Scientist: The target is methenyltetrahydrofolate cyclohydrolase from Clostridium: MLSDKSINSFLENIASKPLTPAAGSIAALSAASAAALTEMAANLTLKKPKYQDISDKMKEIAEECSSYREIFLNDIDNDTKAFKKVIDSYLMKADTEIEKEIKQEELQKNFKTAIEIPLSMANNIVELINIIRFVDKHGCETSASDVKQAYILAESAVRSSIFLIKSNLVFVHDQDFQTNISKKIDELEAELEM

The starting design is an 86-residue minibinder: MSEFNTEEEEELLESVPFTPEAREEAEEMTEFLNEKGVRVKEVDKMEYEGKPVAVLNFEKEEGDDDEDLLPYAVFPVEEDEEEEEE

Backbone model:
């Protein structure tokens, strides 16, 4: 799994290989990093007597951030797999009319998966942003800078996900799918402006 | 159908040594994309997992309200006829 490699190996892999899904994998890493920073801030706040009144809430937040961190790490590998499936679909051999139809169906299916993965990730990041805002307002001052960095990383990951979704959407033939995804993009953009 | 396939795009695609099946598919995809104001900007030839491929890079016509990020498409190409002598 790409997410199990050292940071050096991960970045070297991205930097050295042609036709690599770098943008999606980096967005997922940024989202995981935002979750980790927010988790650290919640845990640090838990240790301080001044914040004892919100310790149950901060403990819940730390658990939620831990779960999001794991989800976003898995998104690194899911994005990589989705990208490879699209490329493999382009390279399928299709000599007969039936084989050409099967290839086109596979390609269209894999375009949709390549869109749905970053869309699902973006929706999860929006939920994390709400958690980040709570920790920014109520968390301890020692971690305040780290929480602002978490917000920057989370926002950038949503914006990167939207670009990835838009770019792949141009290849999709299914008009109902395009309309539905476009509405979800509008919703994501509206959430960022709140 | 579409006259959007400009002479420049057409000449560019003709220069690519697509496999016969890939040529038909690339032409169908570019016709579909041309209806959306998208055309092939340039083609790179490279290897993917030891196989020669053409990478088609796209651009939108000026004046769209979307930002510029378009993906590429990948198609197999004929291998060079030269073989190693060993």
């Amino acid at each position: 799994m790409l997410s199990d490699k050292s940071i050096n190996s991960f970045l070297e892999n991205i930097a050295s290989k042609p036709l690599t899904p770098a943008a999606g994998s980096i967005a997922a890493l940024s989202a995981a990093s935002a979750a980790a920073l927010t988790e650290m801030a919640a845990n640090l706040t838990l240790k301080k007597p001044k914040y004892q009144d919100i310790s149950d809430k901060m403990k819940e937040i730390a658990e939620e951030c831990s779960s999001y961190r794991e989800i976003f790490l898995n998104d690194i590998d899911n994005d990589t797999k989705a990208f490879k499936k699209v490329i493999d679909s382009y390279l399928m051999k299709a000599d007969t009319e039936i084989e050409k139809e099967i290839k086109q169906e596979e390609l269209q299916k894999n375009f949709k998966t390549a869109i749905e993965i970053p869309l699902s990730m973006a929706n999860n990041i929006v939920e994390l942003i709400n958690i980040i805002r709570f920790v920014d307002k109520h968390g301890c001052e020692t971690s305040a800078s780290d929480v602002k960095q978490a917000y920057i990383l989370a926002e950038s990951a949503v914006r990167s996900s939207i670009f990835l979704i838009k770019s792949n959407l141009v290849f999709v033939h299914d008009q109902d799918f395009q309309t539905n995804i476009s509405k979800k993009i509008d919703e994501l953009e509206a959430e960022l402006e709140m | 159908m579409s006259e959007f396939n400009t002479e420049e795009e057409e000449e560019l695609l003709e220069s690519v040594p697509f496999t016969p099946e890939a040529r038909e598919e690339a032409e169908e995809m570019t016709e579909f994309l041309n209806e959306k104001g998208v055309r092939v900007k340039e083609v790179d030839k490279m290897e993917y997992e030891g196989k020669p491929v053409a990478v088609l890079n796209f651009e939108k016509e000026e004046g769209d309200d979307d930002e510029d990020l378009l993906p590429y498409a990948v198609f197999p190409v004929e291998e060079d006829e030269e073989e190693e002598e060993e």

Where does it sit?

Colleague: Its second helix and three strands cover the target's Leu19, Ile87, Tyr90, Leu91, Val170 and Phe171, a largely hydrophobic surface bordered by lysines. Every structure and outcome here reflects a computational prediction rather than a laboratory measurement.

Scientist: I'll name binder mutations, then the old residues' target partners. What about Glu21Lys, Glu47Arg, Glu49Leu and Leu69Ile? Glu21 lies near Asp95, Glu47 has no steady partner, Glu49 pairs with Lys84 near Asp88, and Leu69 grazes Phe163 and Ser167.

Colleague: Predicted affinity is essentially unchanged, so the start remains the current lead. Lys21 meets the target's Asp95, and Ile69 its Lys166 and Ser167. Relieving charge repulsion may offset the lost Lys84 salt bridge.

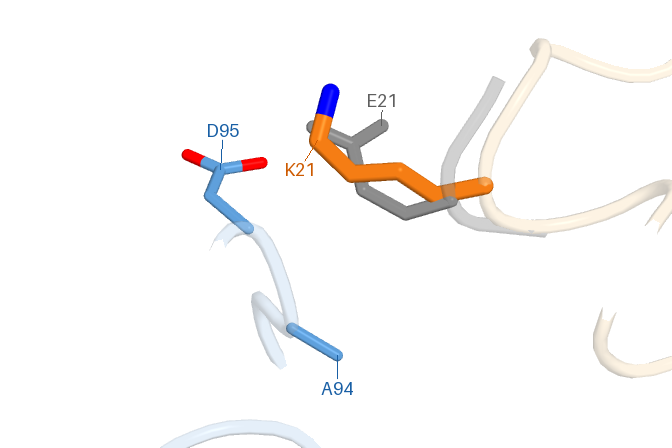
Glu21Lys near target Ala94 and Asp95, with the old side chain gray, the new one orange and target residues blue. The close-ups each come from a single predicted structure, whose polar contacts are dashed; the text counts only contacts that most of the models share.

Scientist: And Lys36Glu, Val53Pro and Glu67His? Lys36 hydrogen-bonds to the target's Gln178, Val53 rests against Leu91, and Glu67 brushes Phe163.

Colleague: This mutant is computed to be strongly unfavorable. It cannot be placed reliably, so its contacts are unknown. Proline may disrupt the binder's second strand.

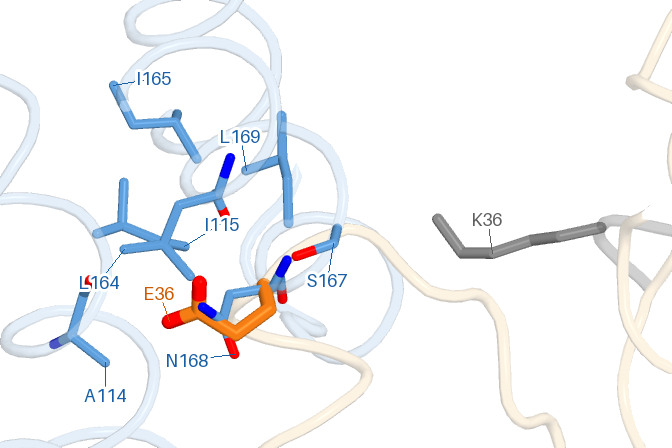
Lys36Glu, overlaid on the earlier pose, with target residues including Ser167, Asn168 and Leu169.

Scientist: What about Glu21Gln, Leu70Trp and Ala73Ser? Glu21 neighbors the target's Asp95, Leu70 grazes Ser167, and Ala73 touches Tyr90.

Colleague: The modelled interface improves, making this the current lead. Gln21 hydrogen-bonds to the target's Ala94 backbone, Trp70 reaches Phe163, and Ser73 retains Tyr90. The new bond and aromatic contact plausibly help, though neither is isolated.

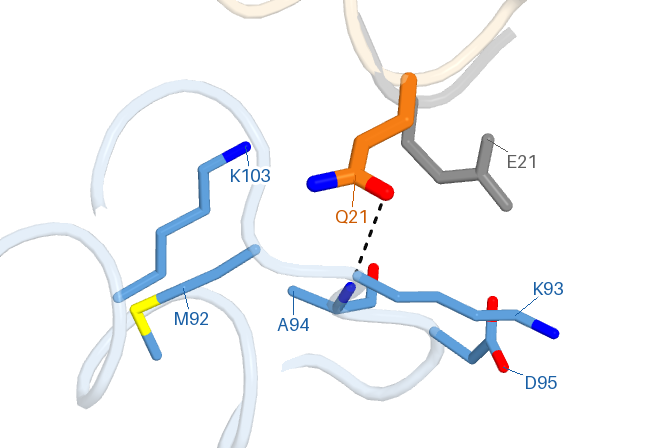
Glu21Gln beside target Ala94, Asp95 and Lys103.

Scientist: How about Gln21Tyr, Phe32Leu, Lys36Glu and Phe58Leu? Gln21 and Lys36 now bond to the target backbone at Ala94 and Val170. Both phenylalanines touch Phe171, and Phe32 also meets His173.

Colleague: Predicted affinity is much lower. Tyr21 shifts to the target's Lys100 and Leu58 keeps Phe171, but Leu32 and Glu36 disengage. Losing backbone bonds alongside aromatic packing is the likely cost.

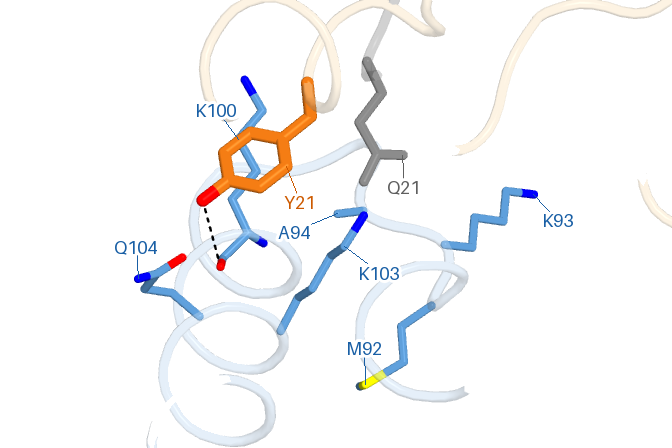
Gln21Tyr near target Ala94, Lys100 and Lys103.

Scientist: Take Glu25Ser, Phe32Ala, Glu47Gln and Pro76Gln. Glu25 salt-bridges the target's Lys103, Phe32 covers Phe171 and His173, Glu47 skims Pro18, and Pro76 meets Leu91.

Colleague: The modelled interface deteriorates sharply. Ala32 and Gln47 lack steady partners, while Ser25 and Gln76 only graze theirs. The shorter side chains at 25 and 32 probably cannot span the gap.

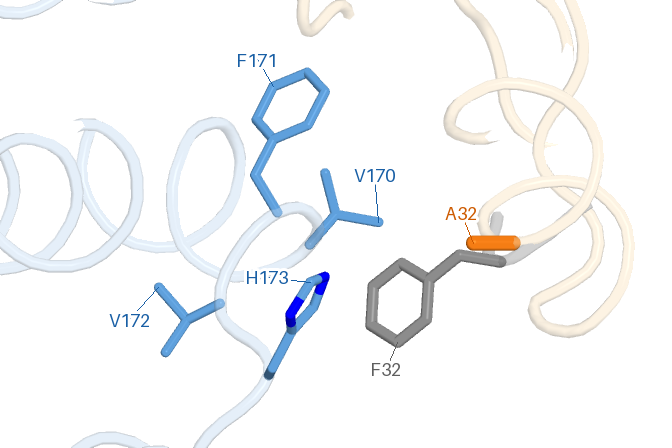
Phe32Ala opposite target Phe171 and His173.

Scientist: What of Phe32Tyr, Lys36Arg and Leu69Glu? The old residues meet, respectively, the target's Phe171 and His173, its Val170 backbone, and its Phe163 and Lys166.

Colleague: That combination is computed to be unfavorable. Tyr32 keeps the target's His173 and bonds to its Val172 backbone, but leaves Phe171. Arg36 loses contact, and Glu69 lies against Phe163 and Ser167. The new bond may not repay those losses.

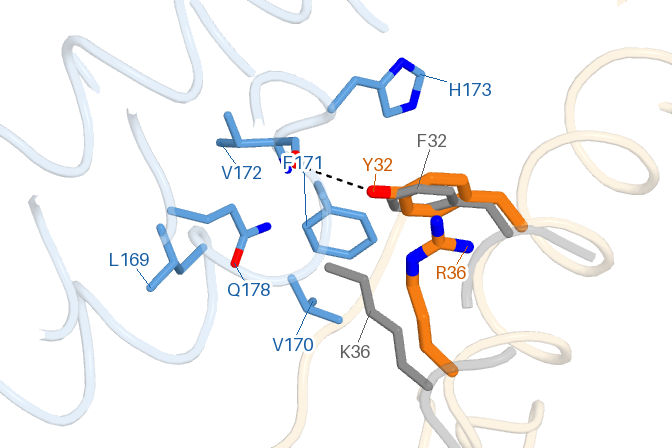
Phe32Tyr and Lys36Arg around target Val170, Phe171, Val172 and His173.

Scientist: And Gln21Tyr, Glu25Trp and Phe58Trp, where the target partners are Ala94, Lys103 and Phe171?

Colleague: Predicted affinity is lower. Tyr21 spreads across the target's Ala94, Lys100 and Lys103, Trp25 reaches Gln104 and Leu107, and Trp58 keeps Phe171. Extra bulk seems a poor substitute for the lost hydrogen bond and salt bridge.

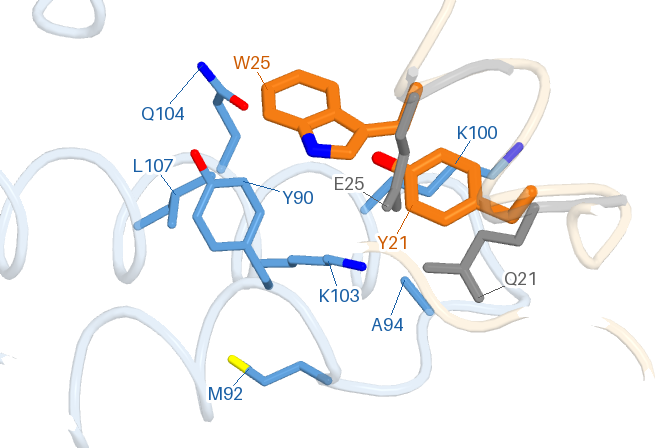
Gln21Tyr and Glu25Trp among target Ala94, Lys100, Lys103, Gln104 and Leu107.

Scientist: What about Gln21Glu, Glu25Ala and Val74Leu? Gln21 bonds to the target's Ala94, Glu25 pairs with Lys103, and Val74 touches Leu19, Ile87 and Tyr90.

Colleague: The modelled interface deteriorates. Glu21 takes over the bridge to the target's Lys103 as Ala25 disengages, but the Ala94 bond disappears and Leu74 misses Leu19. Relocating the bridge apparently isn't enough.

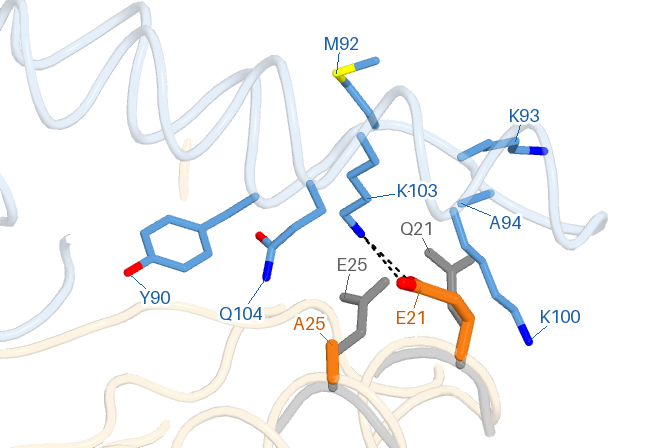
Gln21Glu and Glu25Ala near target Ala94, Lys100 and Lys103.

Scientist: Consider Glu49Ile, Pro71Gln and Phe75Gln. Glu49 pairs with the target's Lys84, Pro71 touches Val170 and Phe171, and Phe75 leans on Tyr90.

Colleague: Here predicted affinity is far lower. Ile49 has no partner, Gln71 meets the target's Ser167 and Phe171, and Gln75 scarcely reaches Tyr90. The missing salt bridge and ring contact probably both matter.

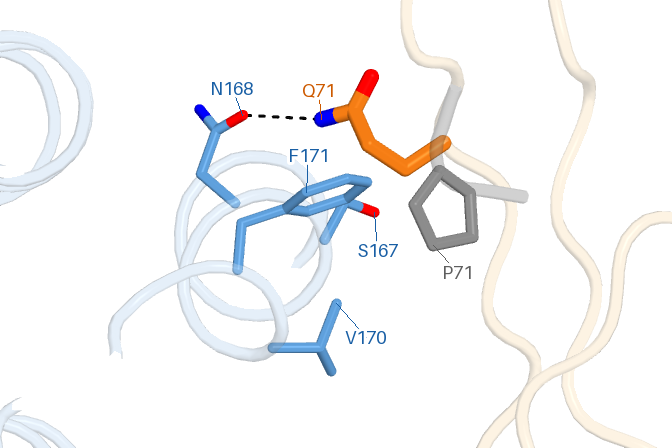
Pro71Gln beside target Ser167, Val170 and Phe171.

Scientist: How do Phe32Val, Asp68Glu and Ser73Thr fare? Phe32 covers the target's Phe171 and His173, Asp68 brushes Phe163, and Ser73 meets Tyr90.

Colleague: They are computed to be unfavorable. Thr73 adds the target's Phe171 and Glu68 changes little, but Val32 loses contact and binder Val74 leaves Tyr90. Again, the ring at 32 looks hard to replace.

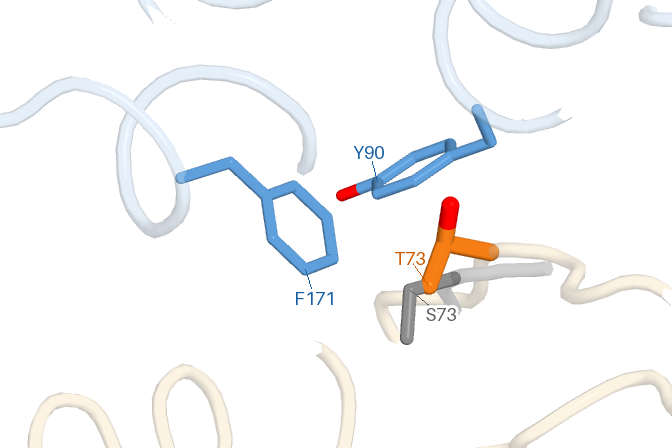
Ser73Thr with target Tyr90 and Phe171.

Scientist: And Val53Trp, Asp68Ala and Leu69Lys? Val53 touches the target's Leu91, Asp68 grazes Phe163, and Leu69 meets Phe163 and Lys166.

Colleague: The modelled interface deteriorates markedly. Trp53 adds the target's Ile87 and Tyr90, and Ala68 takes the partners Lys69 abandons. However, binder Tyr48 loses Leu91 and Trp70 loses Phe163, suggesting that new contacts displace useful ones.

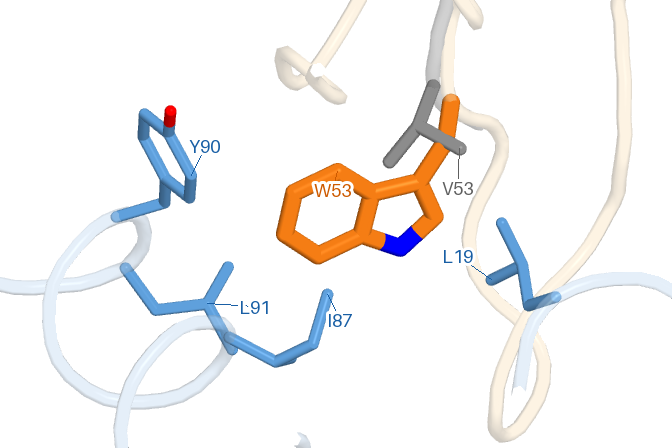
Val53Trp among target Leu19, Ile87, Tyr90 and Leu91.

Scientist: What about Met29Glu, Asp64Ser, Pro71Ser and Tyr72Lys? Met29 touches the target's Tyr90 and Phe171, Asp64 nothing steadily, Pro71 Val170 and Phe171, and Tyr72 Leu19 and Phe83.

Colleague: Predicted affinity is higher, and this becomes the current lead. Glu29 hydrogen-bonds to the target's Tyr90 and Ser71 to its Ser167 backbone, both retaining Phe171. Ser64 stays free, and Lys72 merely brushes Phe171. The bonds may outweigh lost packing, including binder Trp70's against Phe163, but individual contributions are unresolved.

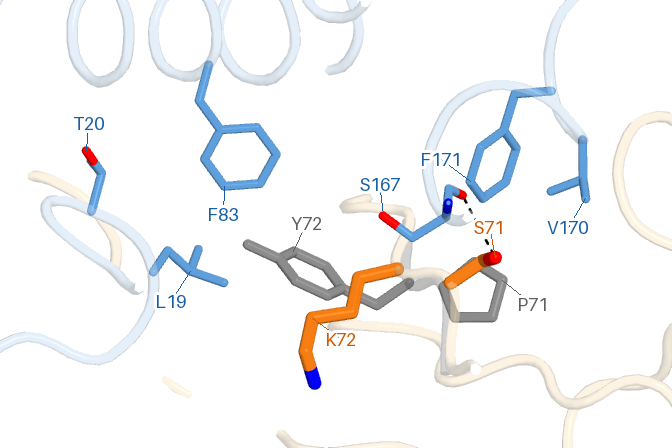
Pro71Ser and Tyr72Lys with target Leu19, Phe83, Ser167 and Phe171.

Scientist: Take Lys36His, Leu69Val, Trp70Thr and Pro76Tyr. Lys36 bonds to the target's Val170, Leu69 spans Phe163, Lys166 and Ser167, Trp70 skims Ser167, and Pro76 meets Leu91.

Colleague: The modelled interface holds steady, and the current lead stays. Val69 and Tyr76 preserve their contacts. His36 loses its bond, perhaps balanced by new ones from binder Thr70's backbone to Ser167 and Tyr48 to Asp88.

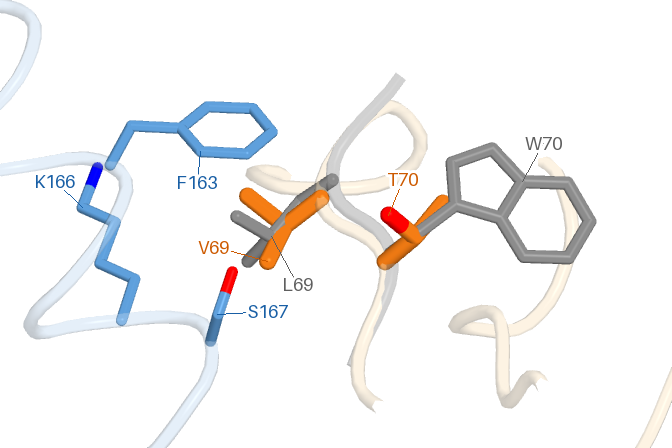
Leu69Val and Trp70Thr beside target Phe163, Lys166 and Ser167.

Scientist: And Met46Glu, Phe58Tyr and Glu84Pro? Met46 touches the target's Pro18 and Leu19, Phe58 meets Phe171, and Glu84 has no partner.

Colleague: They are computed to be roughly neutral and aren't kept. Tyr58 retains the target's Phe171, Pro84 stays free, and Glu46 keeps only Pro18. Binder Tyr48 may compensate by reaching Leu19 and bonding to Asp88.

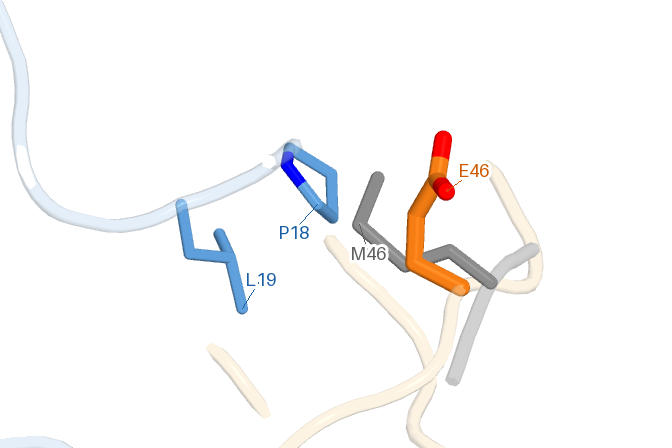
Met46Glu near target Pro18 and Leu19.

Scientist: What of Glu29Ile, Lys36Met, Met46Gln and Leu69Tyr? Glu29 and Lys36 bond to the target's Tyr90 and Val170, Met46 covers Pro18 and Leu19, and Leu69 spans Phe163, Lys166 and Ser167.

Colleague: Predicted affinity is substantially lower. Ile29 touches the target's Phe171, Met36 Val170, Gln46 Pro18, and Tyr69 Lys166 and Val170. Packing probably cannot replace the hydrogen bonds lost together at 29 and 36.

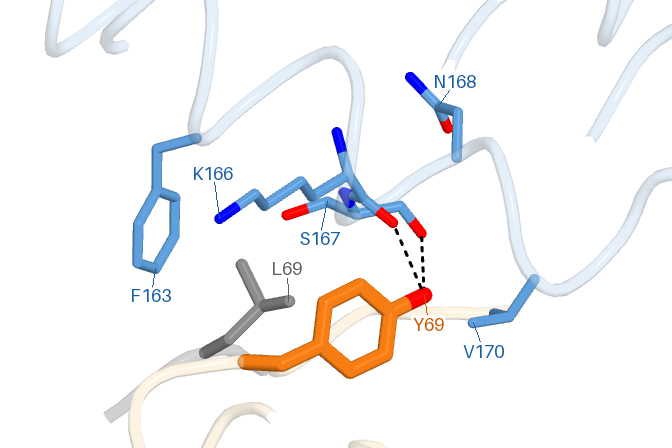
Leu69Tyr among target Phe163, Lys166, Ser167 and Val170.

Scientist: How about Pro17Asn, Glu42Lys, Glu62Asp and Asp66Gly? Only Asp66 has a steady contact, a salt bridge to the target's Lys166.

Colleague: Predicted affinity hardly moves, so the current lead stands. None of the new residues engages the target. Binder Trp70 regains Phe163 and makes a backbone bond to Ser167, possibly offsetting the lost bridge.

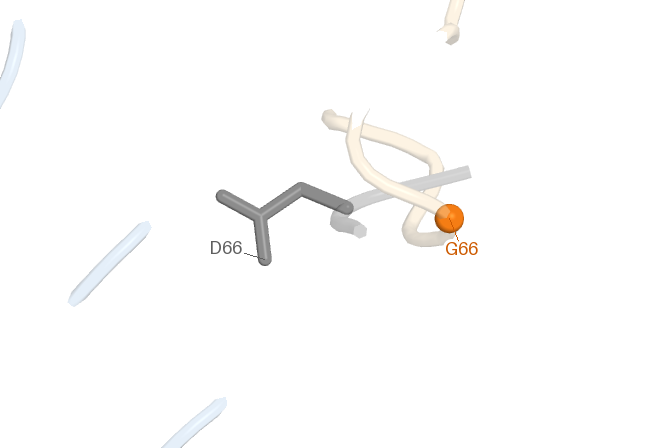
Asp66Gly, with the old binder overlaid on the new pose and no target residue close enough to draw.

Scientist: Which design comes out best overall?

Colleague: The one combining Glu21Gln, Leu70Trp and Ala73Ser with Met29Glu, Asp64Ser, Pro71Ser and Tyr72Lys, whose interface is confidently predicted: MSEFNTEEEEELLESVPFTPQAREEAEEETEFLNEKGVRVKEVDKMEYEGKPVAVLNFEKEEGSDDEDLWSKSVFPVEEDEEEEEE

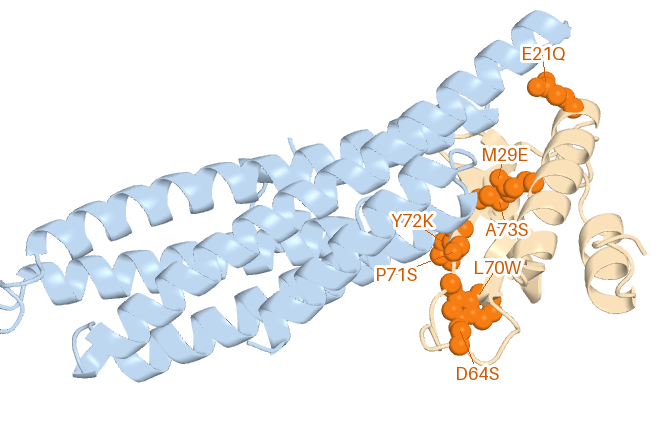
The final complex, with the target pale blue, the binder pale orange and side chains differing from the start as orange spheres.

Scientist: So what does this target want from a binder?

Colleague: The predictions favor hydrophobic packing supported by well-placed polar groups. Binder Phe32, Leu33 and an aromatic residue at 58 surround the target's Phe171, Phe75 meets Tyr90, and Tyr48, Val74 and Pro76 cover Ile87 and Leu91. A modest aliphatic side chain at 69 suits the target's Phe163.

For polar contacts, they favor binder Gln21, Lys36 and Ser71 bonding to the target backbone, Glu29 bonding to Tyr90, and Glu25 pairing with Lys103. Because the mutations come in groups, these preferences are inferences. The predictions argue against replacing Phe32 or Glu25, putting proline or tryptophan at 53, and trading hydrogen bonds for bulk alone.